Reshaping a two-helix interface on the repressor NsrR

The target is an NsrR-type transcriptional repressor from Bacteroidota, a helix-turn-helix protein; the sequence used may be one domain of it. NsrR proteins are best known as bacterial sensors of nitric oxide. The binder is a minibinder of 94 residues.

Target sequence: MKVLSQTSKYGIRALLYIVSNPSTGEYVSIGEITKELNLSFHFLTKIFRELTNKGILYSYRGPSGGIALAKPSDQIMLIDIVLALEGEDYFDNCLLGFPGCGVEKPCPVHNFWKGIKEDIKSHLCNTSLAQLGEKILAEEVRLFD

Starting binder sequence: QKYITDEQVDEATELFDEIYEGEEDEEAKIDLEYEMQYLNYQVKENRKGKEEVEVTDEMREILERLLEILDAFDSEEIEEEIKEAKELFEDILN

Predicted complex (target, then binder):
Amino acid sequence: MKVLSQTSKYGIRALLYIVSNPSTGEYVSIGEITKELNLSFHFLTKIFRELTNKGILYSYRGPSGGIALAKPSDQIMLIDIVLALEGEDYFDNCLLGFPGCGVEKPCPVHNFWKGIKEDIKSHLCNTSLAQLGEKILAEEVRLFD
Amino acid sequence: QKYITDEQVDEATELFDEIYEGEEDEEAKIDLEYEMQYLNYQVKENRKGKEEVEVTDEMREILERLLEILDAFDSEEIEEEIKEAKELFEDILN
């Protein structure tokens, strides 16, 4: 089952890399992140353009530039990243793919799917990049295989 | 011109600092930002310890996209900076 697109998966992984890898500079090199995640530069910058447009990232164009968080990591919740990359209507989806699935004309599994979506949303709303970064830095969880 | 120099990258960066401050289209500024970062990345990957880097096919594609972005800008405040940046990139491409 795919809960998140490849875009969202790698967007979250890239941001977690940033918060769990202190840098001597203000910015993290995009080239560094492409190497660590084994992604093309083009794919990763499509993600970063959207995150920059949504105010999650800053970018700096100079030779020593890269990207940085636009606000403190404890103020960037997973829900912010998911909605930025999946769209504001991400939680309006129908499990069976019917358009407009809701109270007026729900699919047969609407009610239990709504419950699951509410649980997912709640966890995403209450989990910050800082919280996950702390666990990664403490080596309690992994960001790489 | 078949090479791009550190001086040209520095000049482009300075021009884009001014263009970035003067341009109001936030989406276009983000596009400019990331294309320039891609150019810098390509230059660094191909430097091989030299100050001049041979322009690759990938770099040419980036420069062409930068020109397209600049063509879409019409701010009078930064018209000269836009013209200078376009001339710089056209010189590198030709």
């Amino acid at each position: 089952m795919k809960v998140l697109s490849q875009t969202s998966k790698y967007g979250i992984r890239a941001l977690l890399y940033i918060v769990s890898n202190p840098s001597t500079g203000e910015y993290v090199s995009i080239g560094e992140i492409t190497k660590e995640l084994n992604l093309s530069f083009h794919f990763l910058t499509k993600i970063f353009r959207e995150l920059t447009n949504k105010g999650i990232l800053y970018s700096y164009r100079g030779p020593s530039g890269g990207i940085a968080l636009a606000k403190p990591s404890d103020q960037i919740m997973l829900i912010d990243i998911v909605l930025a990359l999946e769209g504001e209507d991400y939680f309006d989806n129908c499990l069976l793919g019917f358009p407009g699935c809701g109270v007026e004309k729900p699919c047969p599994v609407h009610n239990f799917w709504k419950g699951i979506k509410e649980d997912i949303k709640s966890h995403l709303c209450n989990t910050s990049l800082a919280q996950l970064g702390e666990k990664i830095l403490a080596e309690e969880v992994r960001l790489f295989d | 011109q078949k090479y791009i120099t550190d001086e040209q990258v520095d000049e482009a960066t300075e021009l884009f600092d001014e263009i970035y401050e003067g341009e109001e289209d936030e989406e276009a500024k983000i596009d400019l930002e990331y294309e320039m970062q891609y150019l810098n990345y390509q230059v660094k990957e191909n430097r091989k310890g030299k100050e001049e880097v041979e322009v690759t096919d990938e770099m040419r594609e980036i420069l062409e996209r930068l020109l397209e972005i600049l063509d879409a800008f019409d701010s009078e405040e930064i018209e000269e900076e836009i013209k200078e940046a376009k001339e710089l990139f056209e010189d590198i491409l030709n």

The site on the target had two parts. One was a helical surface running from Ile30 to Asn53, with Phe41, His42, Thr45, Phe48 and the basic Arg49 exposed. The other was a strand-and-loop segment from Ser59 to Ile67, where Arg61 offered a second positive charge beside Gly62, Pro63 and Gly66. The binder addressed both with its first two helices. In helix 1, Phe16, Asp17 and Tyr20 met the target's Arg61. In helix 2, Tyr34 lay among Ile30, Thr45, Phe48, Arg49, Ser59 and Ile67 of the target, while Asp31 paired with Arg49, Glu33 with Arg61, and Gln37 reached Gly66. The structures and binding effects described here are all model predictions, not experimental findings.

In what follows, "the reference" is the best design so far, and each new design is compared with it.

1. The first design combined F16N/K44M, one change in each binder helix. There was reason to expect that the pair made binding to the target neither stronger nor weaker, and the reference stayed as it was. Phe16 had lain against the target's Arg61, and Asn16 hardly met it. Lys44 had hydrogen-bonded to the backbone of Pro63, a contact that Met44 did not replace. Elsewhere, binder Glu21 gained a salt bridge with Arg61 and Tyr38 a contact with His42. These gains may have offset the losses.

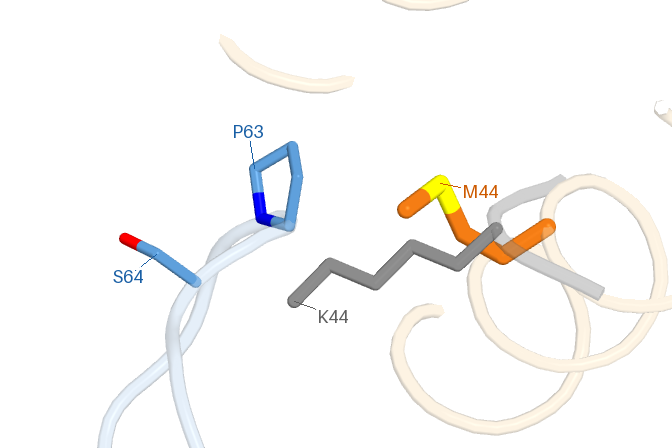
Close-up of K44M beside the target's Pro63 and Ser64, with the old side chain in gray, the new one in orange and the target's residues in blue. In every panel, a dashed line is a polar contact in that particular model; the discussion ignores those that don't recur across predictions.

2. The next design carried Q37E/N40E, two acidic replacements in helix 2. The computed affinity flag for the pair read down, so the reference was kept. Gln37 had touched Arg61 and Gly66 and hydrogen-bonded to the backbone of Gly66; Asn40 had only light contact with Arg61, Gly62 and Pro63. The model could not place the new design reliably on the target, so its contacts could not be read. The two mutations were not separated, and the cause stayed open.

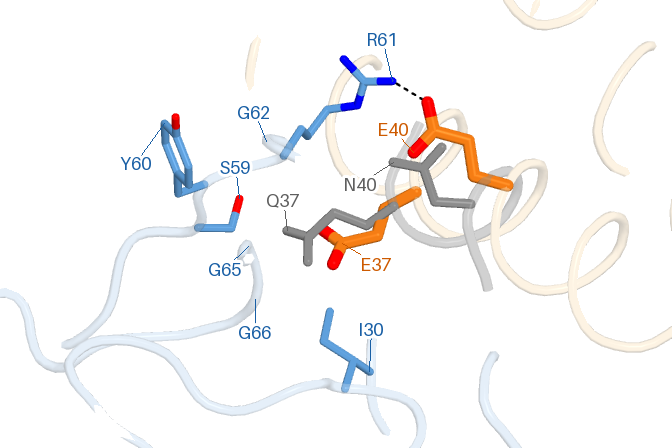
Close-up of Q37E and N40E near the target's Ile30, Arg61, Gly62 and Gly66.

3. Q37N changed the same helix 2 position alone. Once it was introduced, the predicted interaction between binder and target weakened, and the reference was unchanged. Asn keeps the amide group of Gln on a shorter side chain, so the amide by itself was apparently not enough to preserve the interface. Again no dependable placement emerged, and nothing could be said about what became of the contacts with Arg61 and Gly66.

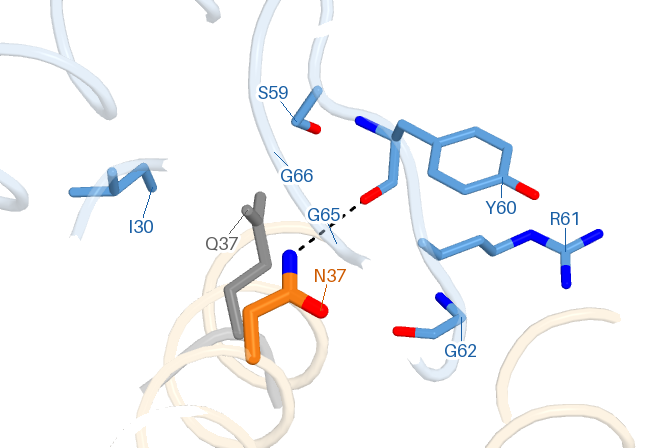
Close-up of Q37N near the target's Ile30, Arg61 and Gly66.

4. F16E/Q37M altered helix 1 and helix 2 together. Relative to the reference, the pair was predicted to strengthen the association with the target, and both mutations were carried forward. Glu16 still lay against Arg61, as Phe16 had. Met37 gave up the contacts with Arg61 and Gly66 and rested on Ile30 instead. Binder Glu33 lost its salt bridge with Arg61 and its contact with Tyr60. A negative charge near Arg61 may have helped, but the two mutations were not tested apart.

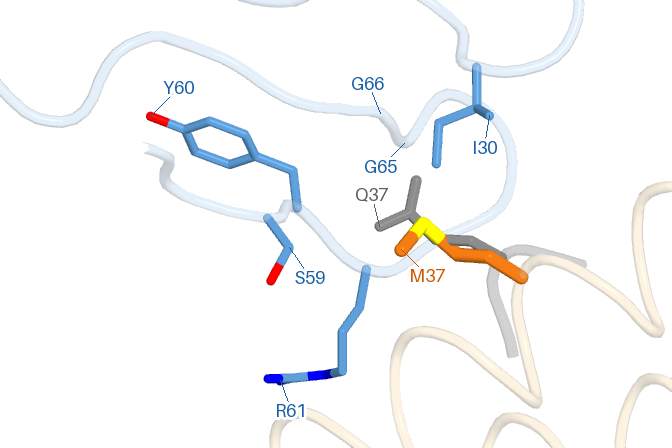
Close-up of Q37M near the target's Ile30, Arg61 and Gly66.

5. E16F/Y34A restored Phe at position 16 and cut Tyr34 back to a methyl group. The variant was expected to bind the target far less tightly than the reference, which was retained. Tyr34 had been the most connected residue in the interface, touching Ile30, Thr45, Phe48, Arg49, Ser59 and Ile67 and hydrogen-bonding to Thr52 and to the backbone of Phe48. The variant had no trustworthy pose. Ala is too small to fill the space of a Tyr, a likely contributor, though position 16 had changed as well.

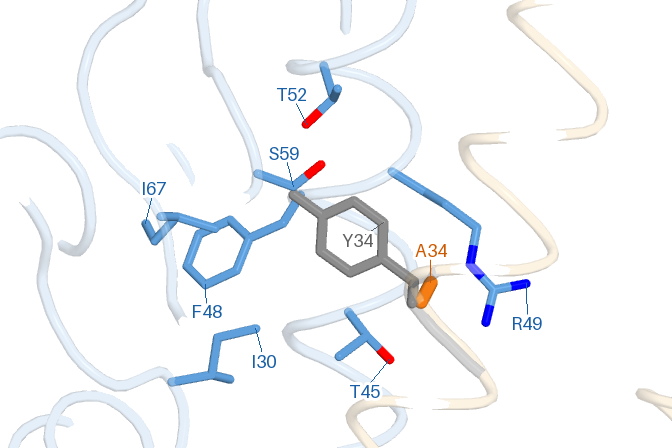
Close-up of Y34A, with the variant laid onto the earlier design's pose, near the target's Thr45, Phe48, Arg49 and Thr52.

6. T13N lay near the start of the binder's contact surface, in helix 1. There was reason to expect that it made binding to the target neither stronger nor weaker, and the reference kept Thr13. Thr13 had no lasting contact with the target, whereas Asn13 lay against Pro63. The added contact brought no predicted gain in this setting, and the contacts do not explain why.

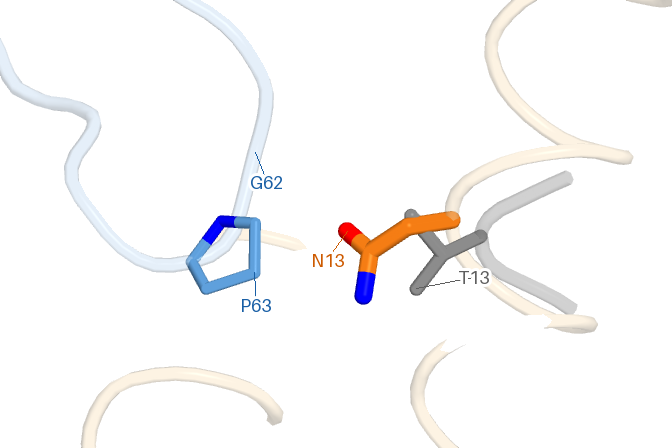
Close-up of T13N near the target's Gly62 and Pro63.

7. I30L exchanged one aliphatic side chain for another in helix 2. The computed affinity flag was flat, and Ile30 remained in the reference. The binder's Ile30 had touched Arg49, Thr52 and Asn53; Leu30 kept only Arg49. Around it, Glu27 gained a salt bridge and a backbone hydrogen bond to Arg49, and Glu35 a hydrogen bond to His42. Glu33 and Tyr34 lost hydrogen bonds to the backbones of Arg61 and Phe48, respectively. Similar size and greasiness may explain why the exchange was tolerated.

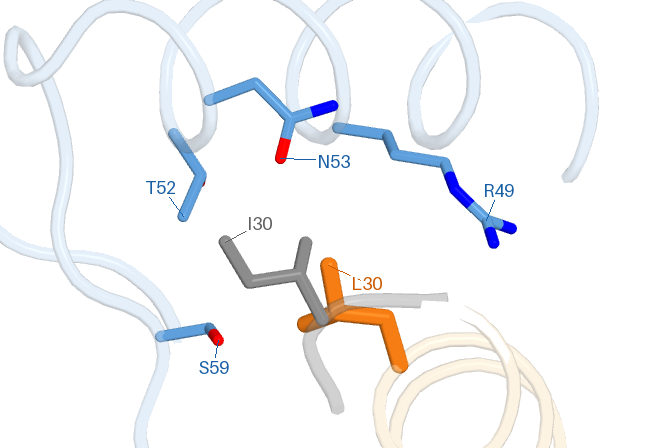
Close-up of I30L near the target's Arg49, Thr52 and Asn53.

8. E35D shortened an acidic side chain in helix 2. Once it was introduced, the predicted interaction between binder and target persisted unaltered, and the reference kept Glu35. Glu35 had formed a salt bridge with the target's Arg49, and Asp35 formed one too. Both residues carry the negative charge that suits Arg49, which probably accounts for the result.

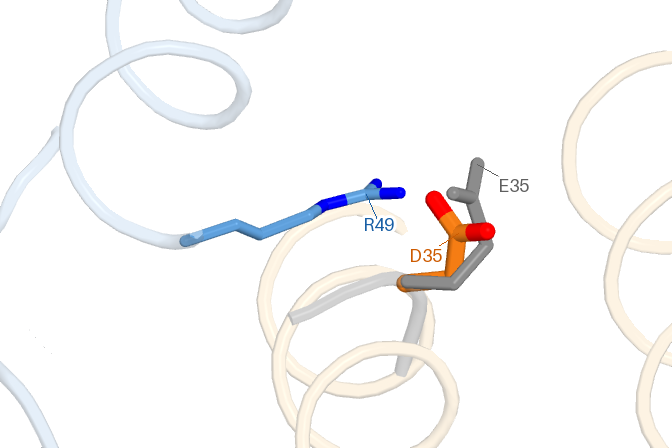
Close-up of E35D beside the target's Arg49.

9. Y34F/M37D removed a hydroxyl at one helix 2 position and placed an acid at another. Relative to the reference, the pair was not predicted to alter the association with the target, so neither mutation was adopted. Phe34 kept Ile30, Thr45, Phe48, Arg49 and Ile67 but lost Ser59 and both hydrogen bonds. Asp37 moved from Ile30's side chain to its backbone, with a hydrogen bond there and a contact with Ser29. The retained aromatic ring may have preserved much of the interface, although a gain at one position could have hidden a loss at the other.

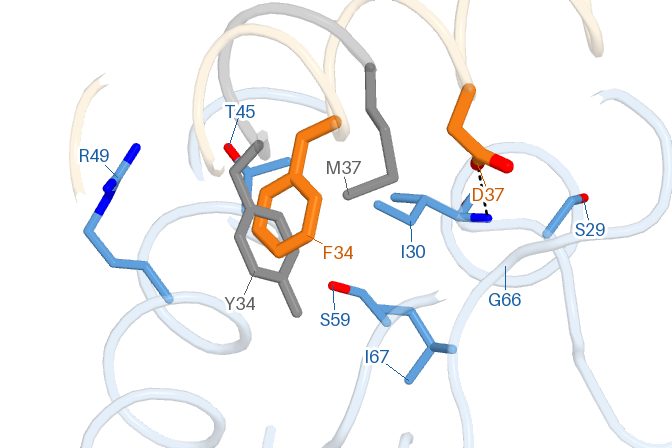
Close-up of Y34F and M37D near the target's Ser29, Ile30, Thr45 and Arg49.

10. E16R/D17G replaced two neighboring acids in helix 1. The variant was expected to bind the target less tightly than the reference, which was left unchanged. Glu16 had lain against Arg61 and Asp17 had formed a salt bridge with it. Arg16 stayed close and hydrogen-bonded to the backbone of Arg61, but set one positive charge near another; Gly17 made no lasting contact. Glu33 also lost hydrogen bonds to Ser59 and to the backbones of Tyr60 and Arg61. The loss of negative charge around Arg61 is a plausible reason, shared between two mutations.

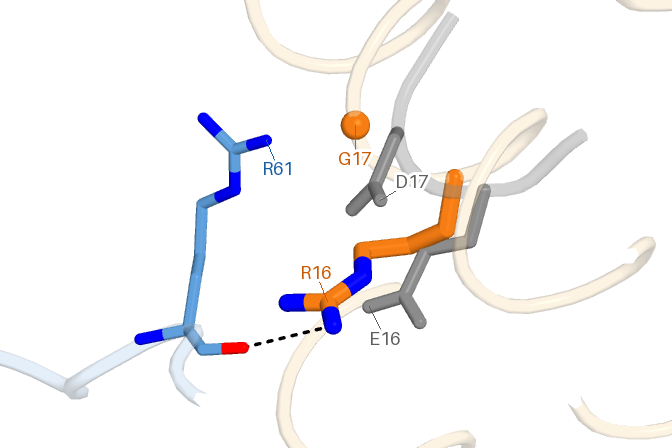
Close-up of E16R and D17G around the target's Arg61.

11. D17W tested the second of those helix 1 positions alone. There was reason to expect that it made binding to the target weaker, and Asp17 stayed in the reference. Trp is large and uncharged, so it could not replace the salt bridge between Asp17 and the target's Arg61. No reliable pose was obtained, which left the new contacts unknown.

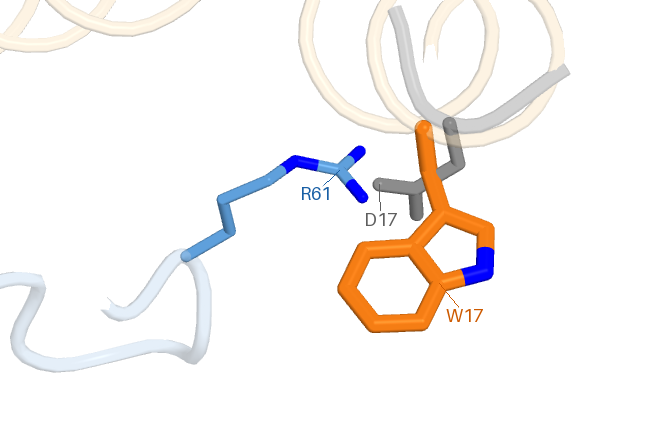
Close-up of D17W beside the target's Arg61.

12. E21H lay one turn further along helix 1. The computed affinity flag read down, and the reference kept Glu21. Glu21 had formed a salt bridge with Arg61; His21 had only a faint contact with it. Glu33 also lost a hydrogen bond to the backbone of Tyr60. His lacks the negative charge of Glu, which probably made it a poorer partner for Arg61.

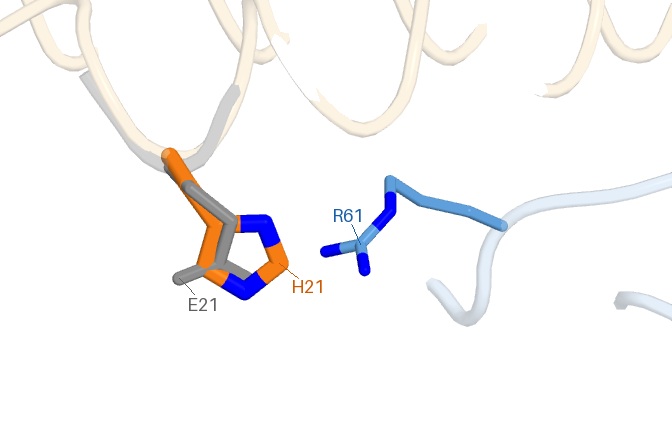
Close-up of E21H beside the target's Arg61.

13. Y38E put an acid in place of an aromatic residue in helix 2. Once it was introduced, the predicted interaction between binder and target strengthened, and Glu38 joined the reference. Tyr38 had touched Phe41 and His42. Glu38 kept both, added Thr45, and formed hydrogen bonds to His42 and Thr45 and a salt bridge with Arg49. The binder's Ile30 lost its own contact with Arg49. The new charge pairing is the likeliest source of the gain.

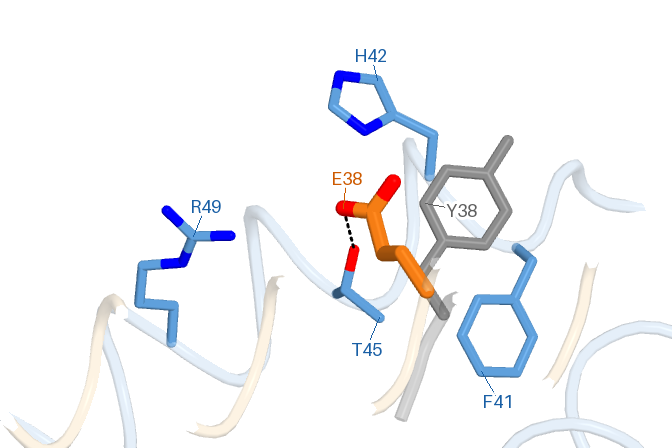
Close-up of Y38E near the target's Phe41, His42, Thr45 and Arg49.

14. D17W/E33Y placed large aromatic residues in both helices. Relative to the reference, the pair was predicted to weaken the association with the target, and neither was kept. Trp17 lay against Arg61 without the salt bridge Asp17 had made. Tyr33 stayed on Ser59 and hydrogen-bonded to the backbones of Tyr60 and Gly66, but lost Arg61. Tyr20 gained a hydrogen bond to Ser59 and lost Arg61, while Tyr34 lost Ser59. Removing two acids near Arg61 may have contributed; the share due to E33Y is unknown.

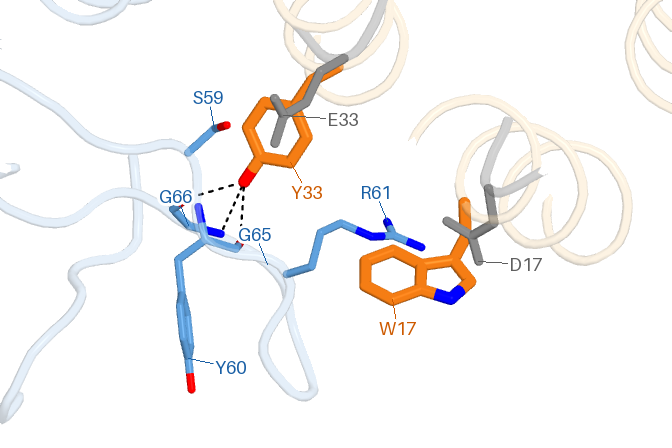
Close-up of E33Y and D17W near the target's Ser59, Tyr60, Arg61 and Gly66.

15. E33N exchanged the acid at that helix 2 position for a shorter, neutral amide. The variant was expected to bind the target more tightly than the reference, and Asn33 was carried forward. Glu33 had touched Ser59 and Arg61, with hydrogen bonds to Ser59 and to the backbone of Arg61. Asn33 kept the hydrogen bond to Ser59 and the contact with Arg61 but lost the rest. With fewer contacts than before, the interface does not explain the improvement.

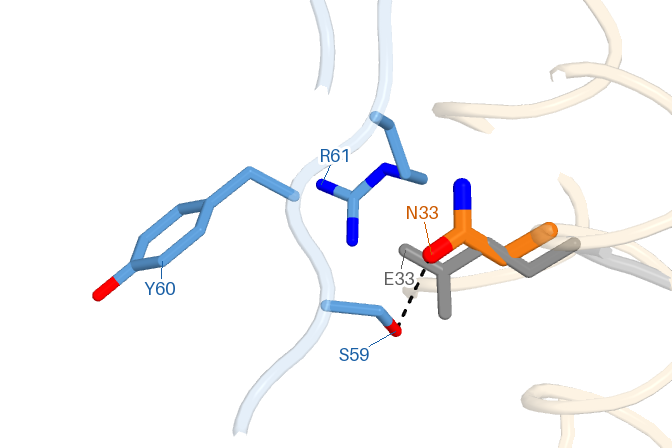
Close-up of E33N near the target's Ser59, Tyr60 and Arg61.

16. Y34L replaced the central Tyr of helix 2 with a branched aliphatic residue. There was reason to expect that it made binding to the target far weaker, and the reference kept Tyr34. Leu34 touched only Thr45 and Arg49, losing Ile30, Phe48, Thr52, Ser59, Ile67 and both hydrogen bonds. Binder Glu38 also lost Thr45, and Ile30 lost Asn53. New contacts from Glu27 to Asn53, Glu45 to Lys35 and the binder's Arg65 to His42 did not compensate. The loss of the aromatic ring is a probable cause.

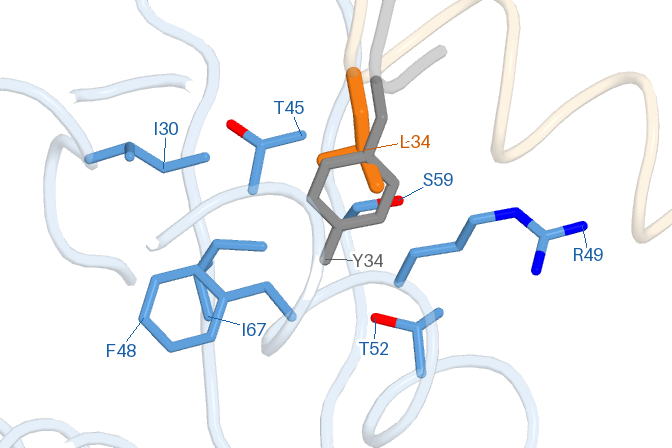
Close-up of Y34L near the target's Ile30, Thr45, Phe48, Arg49 and Thr52.

17. I30F enlarged the aliphatic residue that faced Thr52 and Asn53. The computed affinity flag read sharply down, and Ile30 was retained. Phe30 left both of those residues for Thr45, Phe48 and Arg49. Tyr34 then lost its contact with Arg49 and its hydrogen bond to the backbone of Phe48, and Asn33 lost Arg61. Glu35 gained Phe41, and Met37 gained Ser29 and Ile67. The bulkier ring probably disturbed the neighboring Tyr34.

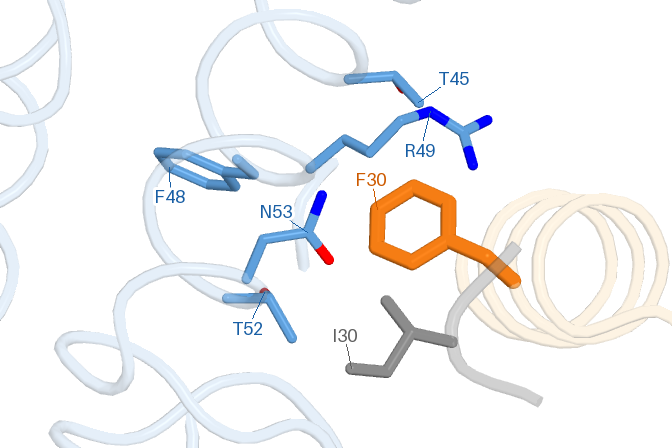
Close-up of I30F near the target's Thr45, Phe48, Arg49, Thr52 and Asn53.

18. N33Q/E38Y lengthened the amide at position 33 and returned Tyr to position 38. Once the pair was introduced, the predicted interaction between binder and target weakened greatly, and the reference stood. Gln33 kept Ser59 and Arg61 and added a hydrogen bond to the backbone of Ser59. Tyr38 kept Phe41 and His42 but lost Thr45, both hydrogen bonds and the salt bridge with Arg49. Tyr34 lost Thr52. The missing charge opposite Arg49 is a likely factor, though the effect of N33Q was not isolated.

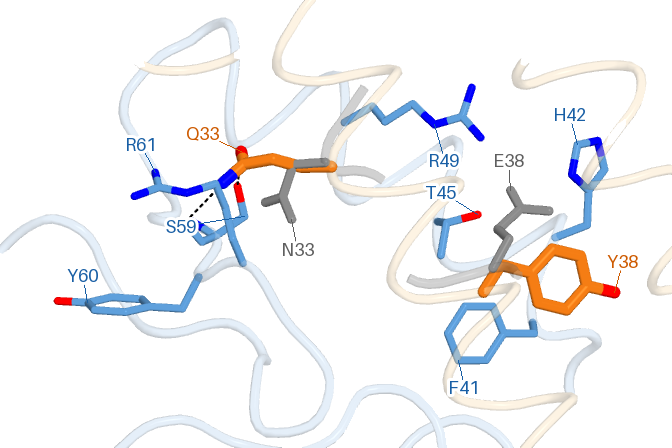
Close-up of E38Y and N33Q near the target's Phe41, His42, Arg49, Ser59 and Arg61.

19. T13N was introduced again, now alongside Glu38 and Asn33. Relative to the reference, it was predicted to strengthen the association with the target, and it was adopted. Thr13 had only grazed Gly62 and Pro63, whereas Asn13 lay firmly against Pro63. The same contact had brought no predicted gain in the earlier setting, so the benefit seems to depend on the surrounding residues, in a way the contacts do not reveal.

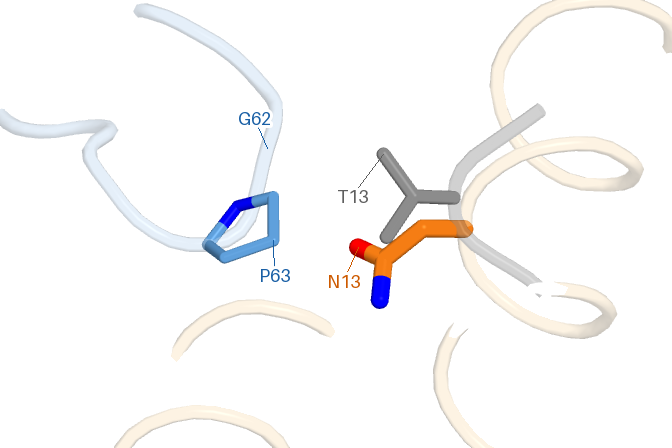
Close-up of T13N near the target's Gly62 and Pro63.

This last design was the overall best, and its predicted binding was far stronger than that of the starting design. It carried T13N, F16E, E33N, Q37M and Y38E.

Final binder sequence: QKYITDEQVDEANELEDEIYEGEEDEEAKIDLNYEMMELNYQVKENRKGKEEVEVTDEMREILERLLEILDAFDSEEIEEEIKEAKELFEDILN

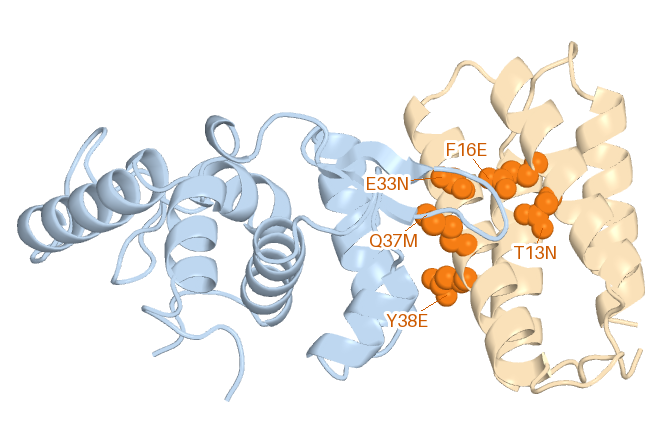
The whole final complex, with the target in pale blue, the binder in pale orange and the side chains that differ from the start shown as orange spheres.

What this target wants from a binder, as far as the predictions show, is an aromatic anchor between two well-matched charged regions. They favor Tyr at binder position 34, among Ile30, Thr45, Phe48 and Arg49 of the target. Leu there was far worse, and Ala was far worse in a paired design. Phe was tolerated alongside M37D, so the need for the hydroxyl remains unsettled. Beside it, position 30 favors a compact aliphatic residue: Ile and Leu fared alike, while Phe was heavily penalized.

Around the target's Arg49, the predictions favor acids. Glu38 improved on Tyr, and Glu and Asp served equally at position 35. Asp31 also paired with Arg49 but was never varied. Around Arg61, they favor keeping Asp17 and Glu21, since Trp and His respectively were worse. Glu16 belonged to an improved pair and Arg16 to a weakened one, but neither was tested alone. More acid is not always better: at position 33, neutral Asn was favored over Glu, while Tyr and Gln appeared only in losing pairs.

Position 37 is less clear. Met arrived in an improved pair, Asn alone was worse, Glu was worse together with N40E, and Asp was neutral together with Y34F. Met is therefore the favored choice, with some doubt. Asn13 can add a contact with Pro63, but its predicted value depended on the rest of the interface. The predictions advise most clearly against shrinking Tyr34 to an aliphatic residue, crowding position 30 with an aromatic ring, and giving up the acids at positions 17 and 21.